Substitutions in a minibinder against a DUF1905 protein

The target is a DUF1905 domain-containing protein from Campylobacterota: MCNTIQKSYKFKSVLIQPNGWVFAPLPSSLKIEAVHPFGRTPIVATIDNNSWNTSIWTQKDGQSMIAIPKKIRGSLCKGDTVKIKFIFDHDRFV

The starting binder has 84 residues: QNMEDRLYELFKKIAELAKSGSEEEAEELLERVARIAVEEDEESGMGIVYLQLDRALPKETARRFWSIFERAVERVKKEEEEQQ

In silico complex, binder last:
Amino acid sequence: MCNTIQKSYKFKSVLIQPNGWVFAPLPSSLKIEAVHPFGRTPIVATIDNNSWNTSIWTQKDGQSMIAIPKKIRGSLCKGDTVKIKFIFDHDRFV
Amino acid sequence: QNMEDRLYELFKKIAELAKSGSEEEAEELLERVARIAVEEDEESGMGIVYLQLDRALPKETARRFWSIFERAVERVKKEEEEQQ
Repeated sequence: MCNTIQKSYKFKSVLIQPNGWVFAPLPSSLKIEAVHPFGRTPIVATIDNNSWNTSIWTQKDGQSMIAIPKKIRGSLCKGDTVKIKFIFDHDRFV
Repeated sequence: QNMEDRLYELFKKIAELAKSGSEEEAEELLERVARIAVEEDEESGMGIVYLQLDRALPKETARRFWSIFERAVERVKKEEEEQQ
């Protein structure tokens, strides 16, 4: 029986909205190495009880963030604090 | 397939075309990206496109492609308004 350790990560994020796009920055203590072009790392993210397939996008300076779709965001906007949980979606690493 | 995955797959092609000098073909794919974003989630789509352009292409090319993308988004939105 093969055991795969699937770590879940949790953090609080204050949403940002550059040019109107809502993102959740990751804390600098979470170092994410991109697994795909453009700084993309596939994850399954959860806010409250809503989970969705998405990605962490890591910029050249090392800052990582998650884009928050309208369907998940609802009334949340910049300045709001959210608790985010995610796991890496290894099936989409290939 | 969600919007993020669709945009990512198109951007892989856009980046390859831009690097090989096939920029007109890359621009045509940017129009497809704009239609997907407006159809699904313009706000999130614009942010994802911005991040991918920033990482995929040299600064000057990324700025030019962003301008092309923004204009395509406006055209698609105009088309939708005229259908109402």

The site on the target includes the aromatic residues W21, F23, F38 and W57, the polar T54 and S55, and the basic R40, K60, K70, R73 and R92. The binder meets it mainly through helices 1 and 3. All structures and binding effects here come from computation, not measurement. Each mutant is made from and compared with the current lead, initially the starting binder.

Which better describes the E43D mutant, in helix 3: a stronger binder than the current lead, or a weaker one?

Prediction: Neither; it binds about equally, and E43 stays. The shorter aspartate keeps the salt bridge to target R73 but loses contact with target W21, suggesting that this contact adds little.

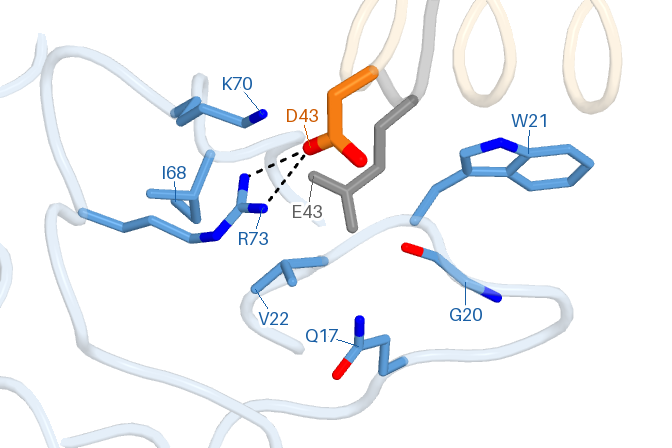
E43D with target residues including W21 and R73; the old side chain is gray, the new one orange and the target's residues blue. These views use one predicted model apiece and draw its polar contacts as dashes; only those that persist from model to model count as bonds in the text.

Could M46F, in helix 3, weaken the interaction with the target?

Prediction: Unlikely; it should strengthen it, and the mutant becomes the current lead. Both side chains lie against target W21, but a rigid aromatic ring may match the indole better than flexible methionine does.

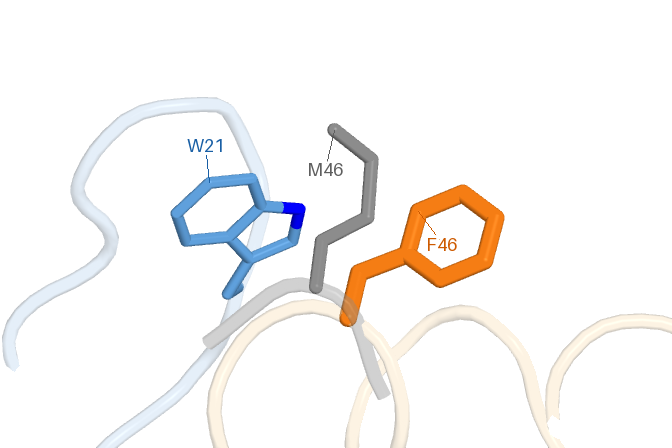
M46F beside target W21.

Could you say whether A56L, in helix 3, is favorable for binding?

Prediction: No, it is strongly unfavorable, and A56 stays. Leucine still meets target F38, but binder F11 loses that ring and binder D41 loses target P69 and K70. The added bulk may shift the binder at a cost that new hydrogen bonds to the target backbone do not repay.

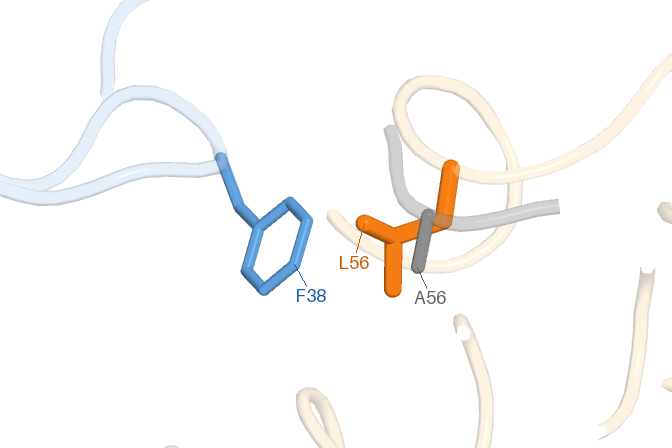
A56L beside target F38.

Does S44Y, in helix 3, enhance binding to the target?

Prediction: Yes, it enhances binding and is carried forward. Serine only grazes target A67, I68 and P69, whereas tyrosine rests against them and hydrogen bonds to target T54. Its ring probably fills unused space while bringing the hydroxyl within reach of a partner.

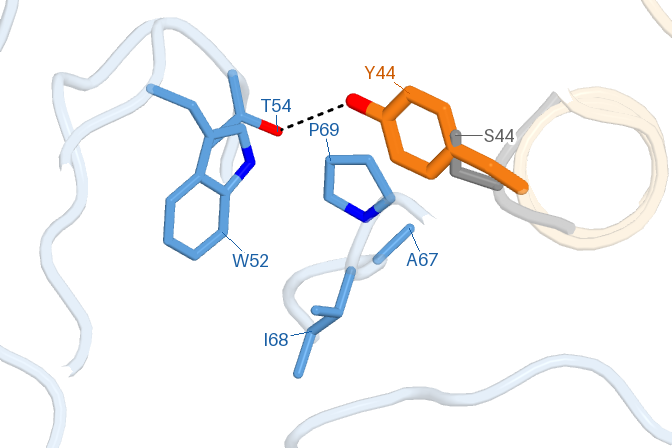
S44Y with target W52, T54, A67, I68 and P69.

Is the mutant combining Y44S, R55G and W66F a stronger or a weaker binder than the current lead?

Prediction: A much weaker one, so it is dropped. Serine gives up the hydrogen bond to target T54, glycine loses arginine's hold on target T58 and Q59, and F66 in helix 4 hardly reaches target W21. Undoing S44Y probably hurts, but the three effects cannot be separated.

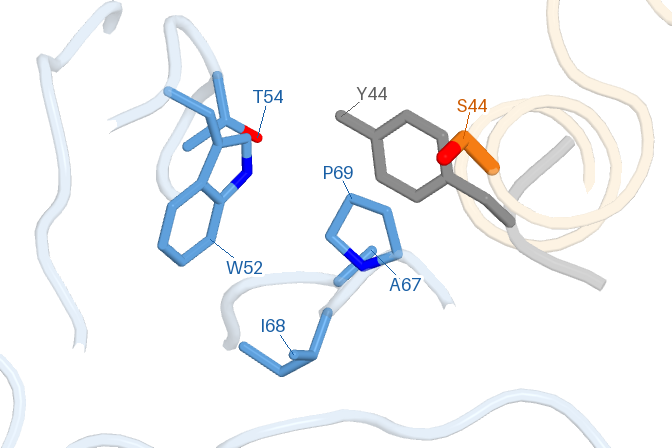
Y44S with target W52, T54, A67, I68 and P69.

Could Y50W, in helix 3, weaken the interaction?

Prediction: Unlikely; it should stay similar, and Y50 remains. Either ring leans on target W21, and the larger one brings no evident advantage.

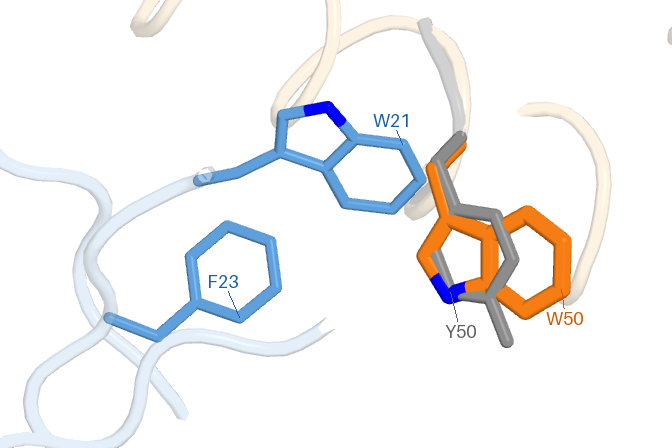
Y50W with target W21 and F23.

Would F11L in helix 1, with L51Y and A56M in helix 3, be favorable for binding?

Prediction: The combination is neutral and is not kept. Binder position 11 loses target F38, while methionine maintains contact with it. Tyrosine keeps target F23 and trades target W57 for P18 and M65. Gains and losses may cancel, and a larger residue at binder position 56 is evidently tolerable in this setting.

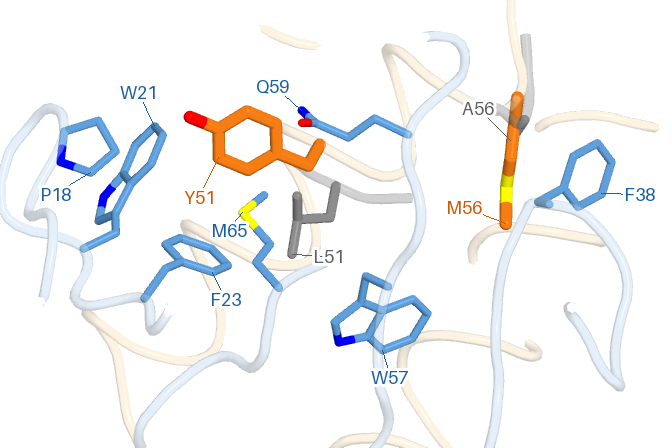
L51Y and A56M with target residues including P18, F23, F38, W57 and M65.

Does the mutant with D41S, E43L and A56I enhance binding?

Prediction: No, it greatly reduces binding and is discarded. Its placement on the target is too uncertain to assign contacts. In the current lead, loop residue D41 hydrogen bonds to the backbone of target K70 and E43 pairs with target R73. Losing those links could contribute, as could a branched isoleucine beside target F38.

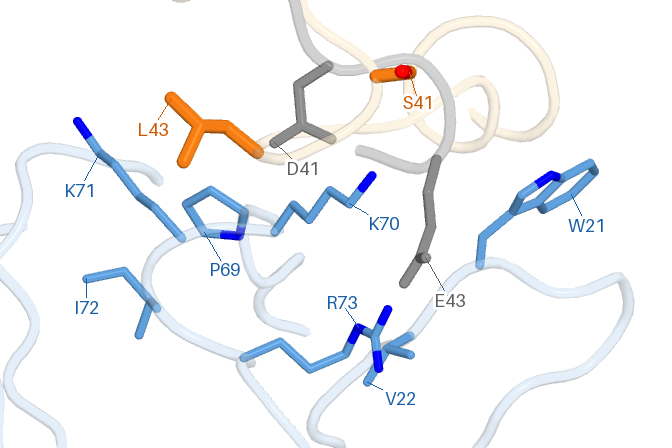
E43L and D41S laid onto the current lead's pose, near target W21, K70 and R73.

Do E4M and K12M in helix 1, together with R55A, make a stronger binder or a weaker one?

Prediction: A far weaker one, and the current lead stands. M4 still lies against target T54, S55 and W57 but lacks glutamate's hydrogen bonds. M12 adds contact with target P37, while A55 retains only target F38. Lost polar contacts at binder positions 4 and 55 are a plausible cause.

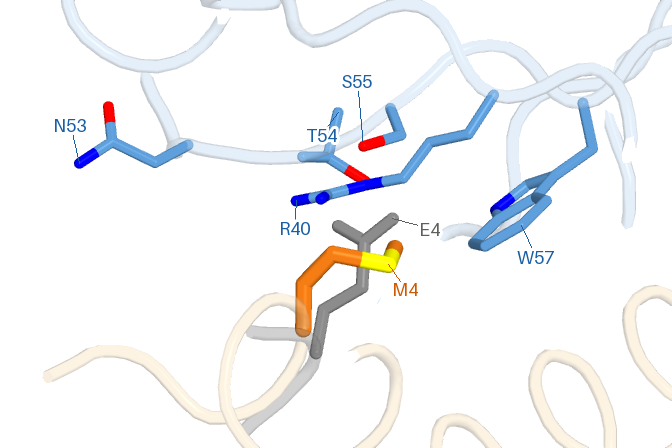
E4M with target R40, N53, T54, S55 and W57.

Could G47T, in helix 3, weaken the interaction?

Prediction: Yes, it likely does, so G47 stays. Threonine makes fuller contact with target W21 and F23, but binder N2 and D41 lose hydrogen bonds to the target backbone. Glycine may let the helix sit closer to these rings than a side chain allows.

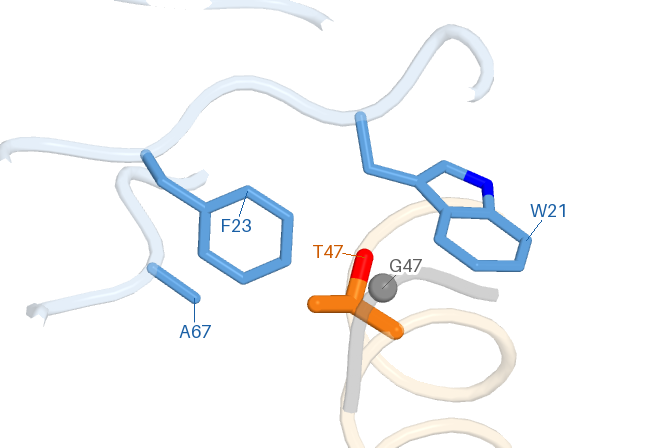
G47T with target W21, F23 and A67.

Could you say whether Y8A, E43Y and W66A together favor binding?

Prediction: No, they are highly unfavorable and are not retained. No reliable binding arrangement emerges. The substitutions remove one ring that lies along target H36, P37, F38 and R40, another beside target W21, and the charge that pairs with target R73. Any of these losses could matter.

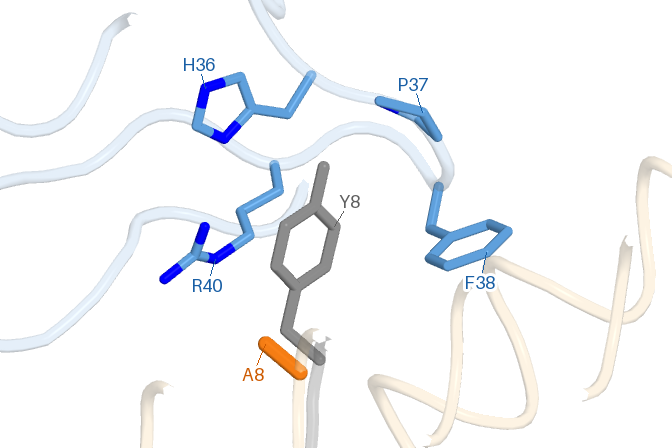
Y8A laid onto the current lead's pose, with target H36, P37, F38 and R40.

Does Y8D alone, in helix 1, enhance binding?

Prediction: No, it sharply reduces binding, and Y8 stays. Aspartate forms a salt bridge with target R40 but gives up tyrosine's contact with target H36, P37 and F38. Covering this patch appears to be worth more than another charge pair.

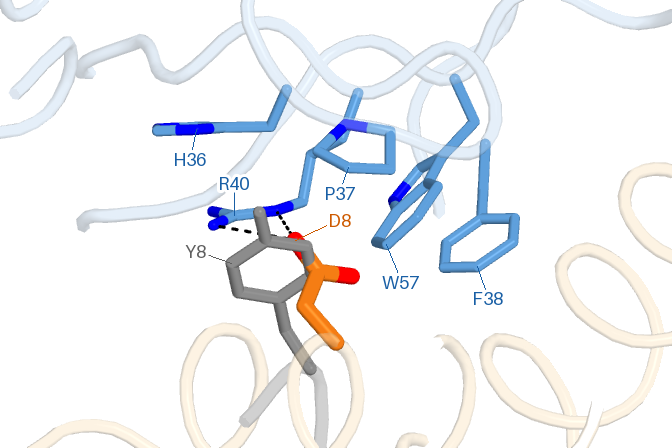
Y8D with target H36, P37, F38, R40 and W57.

Which better describes the mutant with D5E, K12R and W66A: stronger or weaker than the current lead?

Prediction: Much weaker, so it is set aside. In helix 1, E5 keeps the salt bridge to target R92 but loses the one to target R40, and R12 meets target F38 as lysine does. A66 loses steady contact with target W21. Either loss, or both, may explain the decline.

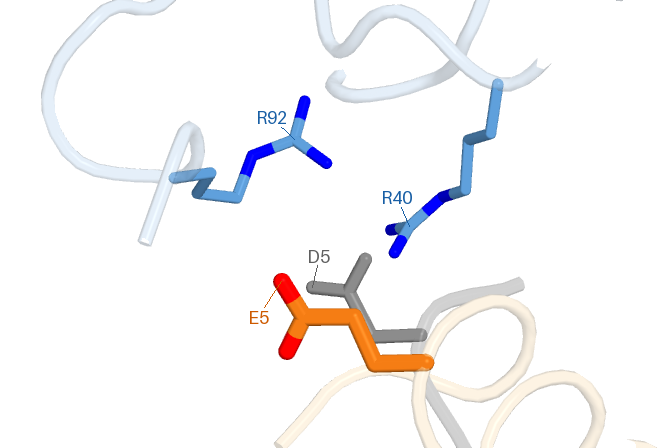
D5E with target R40 and R92.

Could D5S, Y50P and R55F together weaken the interaction?

Prediction: Yes, likely by a wide margin, and none is kept. The modeled complex is too uncertain to interpret. Serine cannot replace the salt bridges to target R40 and R92, phenylalanine cannot donate arginine's hydrogen bond to target T58, and proline may distort helix 3.

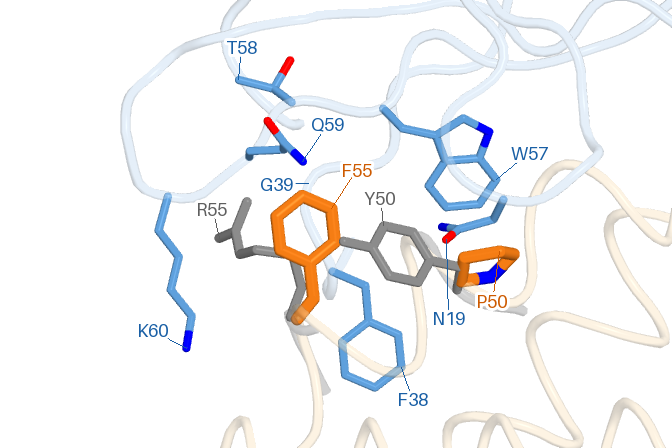
R55F and Y50P with target residues including F38, T58, Q59 and K60.

Is the combination of F46K, Q52L and W66F favorable for binding?

Prediction: Yes, favorable, and it becomes the current lead. The partners are unchanged: K46 and F66 meet target W21, and L52 in helix 3 meets target F38 and W57. Leucine may suit those rings better than polar glutamine, and binder E4 gains a salt bridge to target R92, but no single substitution can be credited.

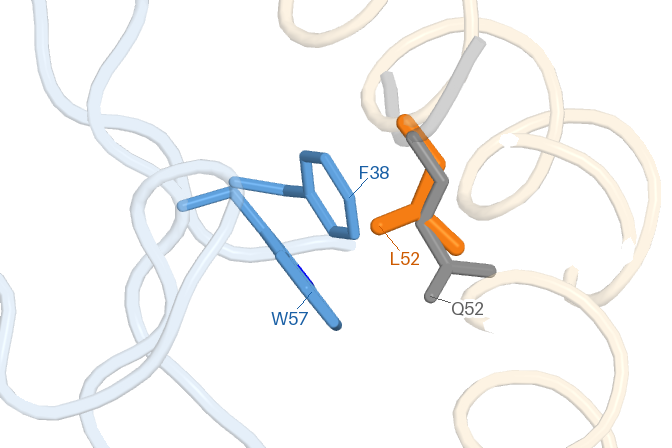
Q52L with target F38 and W57.

Does the mutant with G47A, D54S and R55G, all in helix 3, enhance binding?

Prediction: No, it reduces binding and is not adopted. Alanine presses on target W21 and F23, serine loses a marginal contact with target Q59 and K60, and glycine forfeits most of arginine's interactions. This agrees with earlier mutants at binder positions 47 and 55, without isolating either.

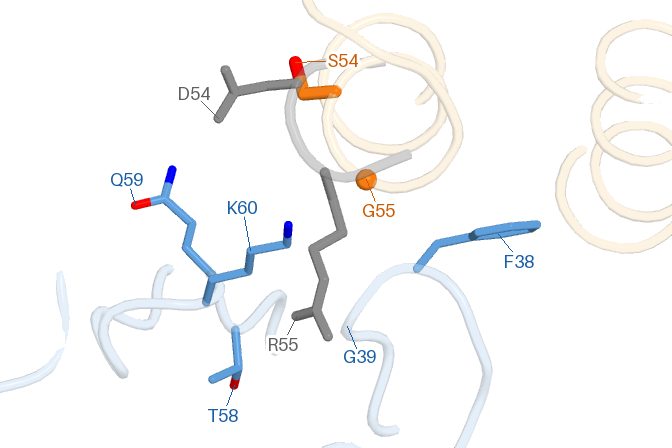
R55G and D54S with target F38, G39, T58, Q59 and K60.

The best design overall differs from the start by S44Y, M46K, Q52L and W66F. It is predicted to bind far better, with a confidently modeled interface.

Its sequence is: QNMEDRLYELFKKIAELAKSGSEEEAEELLERVARIAVEEDEEYGKGIVYLLLDRALPKETARRFFSIFERAVERVKKEEEEQQ

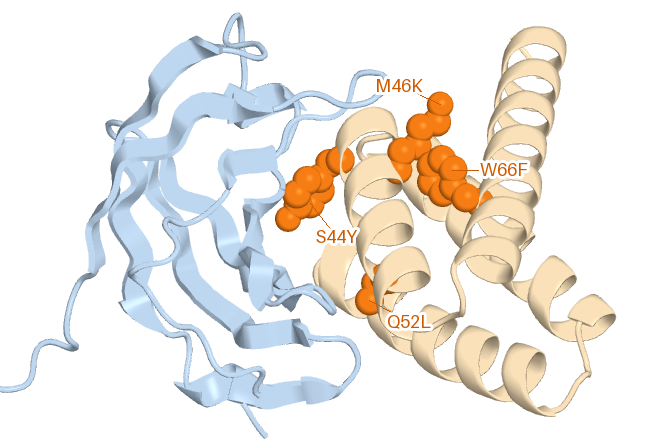
The whole final complex, with the target pale blue, the binder pale orange and side chains that differ from the start as orange spheres.

What does this target want from a binder? On helix 3, the predictions favor a tyrosine at 44 that covers target A67 to P69 and bonds to target T54. They also favor nonpolar I48, L51 and L52 against the surface formed by target F23, F38 and W57. Binder Y50 and F66 supply rings beside target W21, while position 46 need not be aromatic.

On helix 1, the predictions favor aromatic Y8 near target P37, with acidic E4 and D5 facing target R40 and R92. Binder R55 reaches the backbone of target T58, and D41 and an acid at 43 engage target K70 and R73. Support for keeping these charges comes only from contacts and combined substitutions.

The predictions argue against aspartate at binder position 8, threonine at 47 and leucine at 56, where tyrosine, glycine and alanine are the safer choices. Less directly, they argue against replacing R55 or shrinking position 66 to alanine.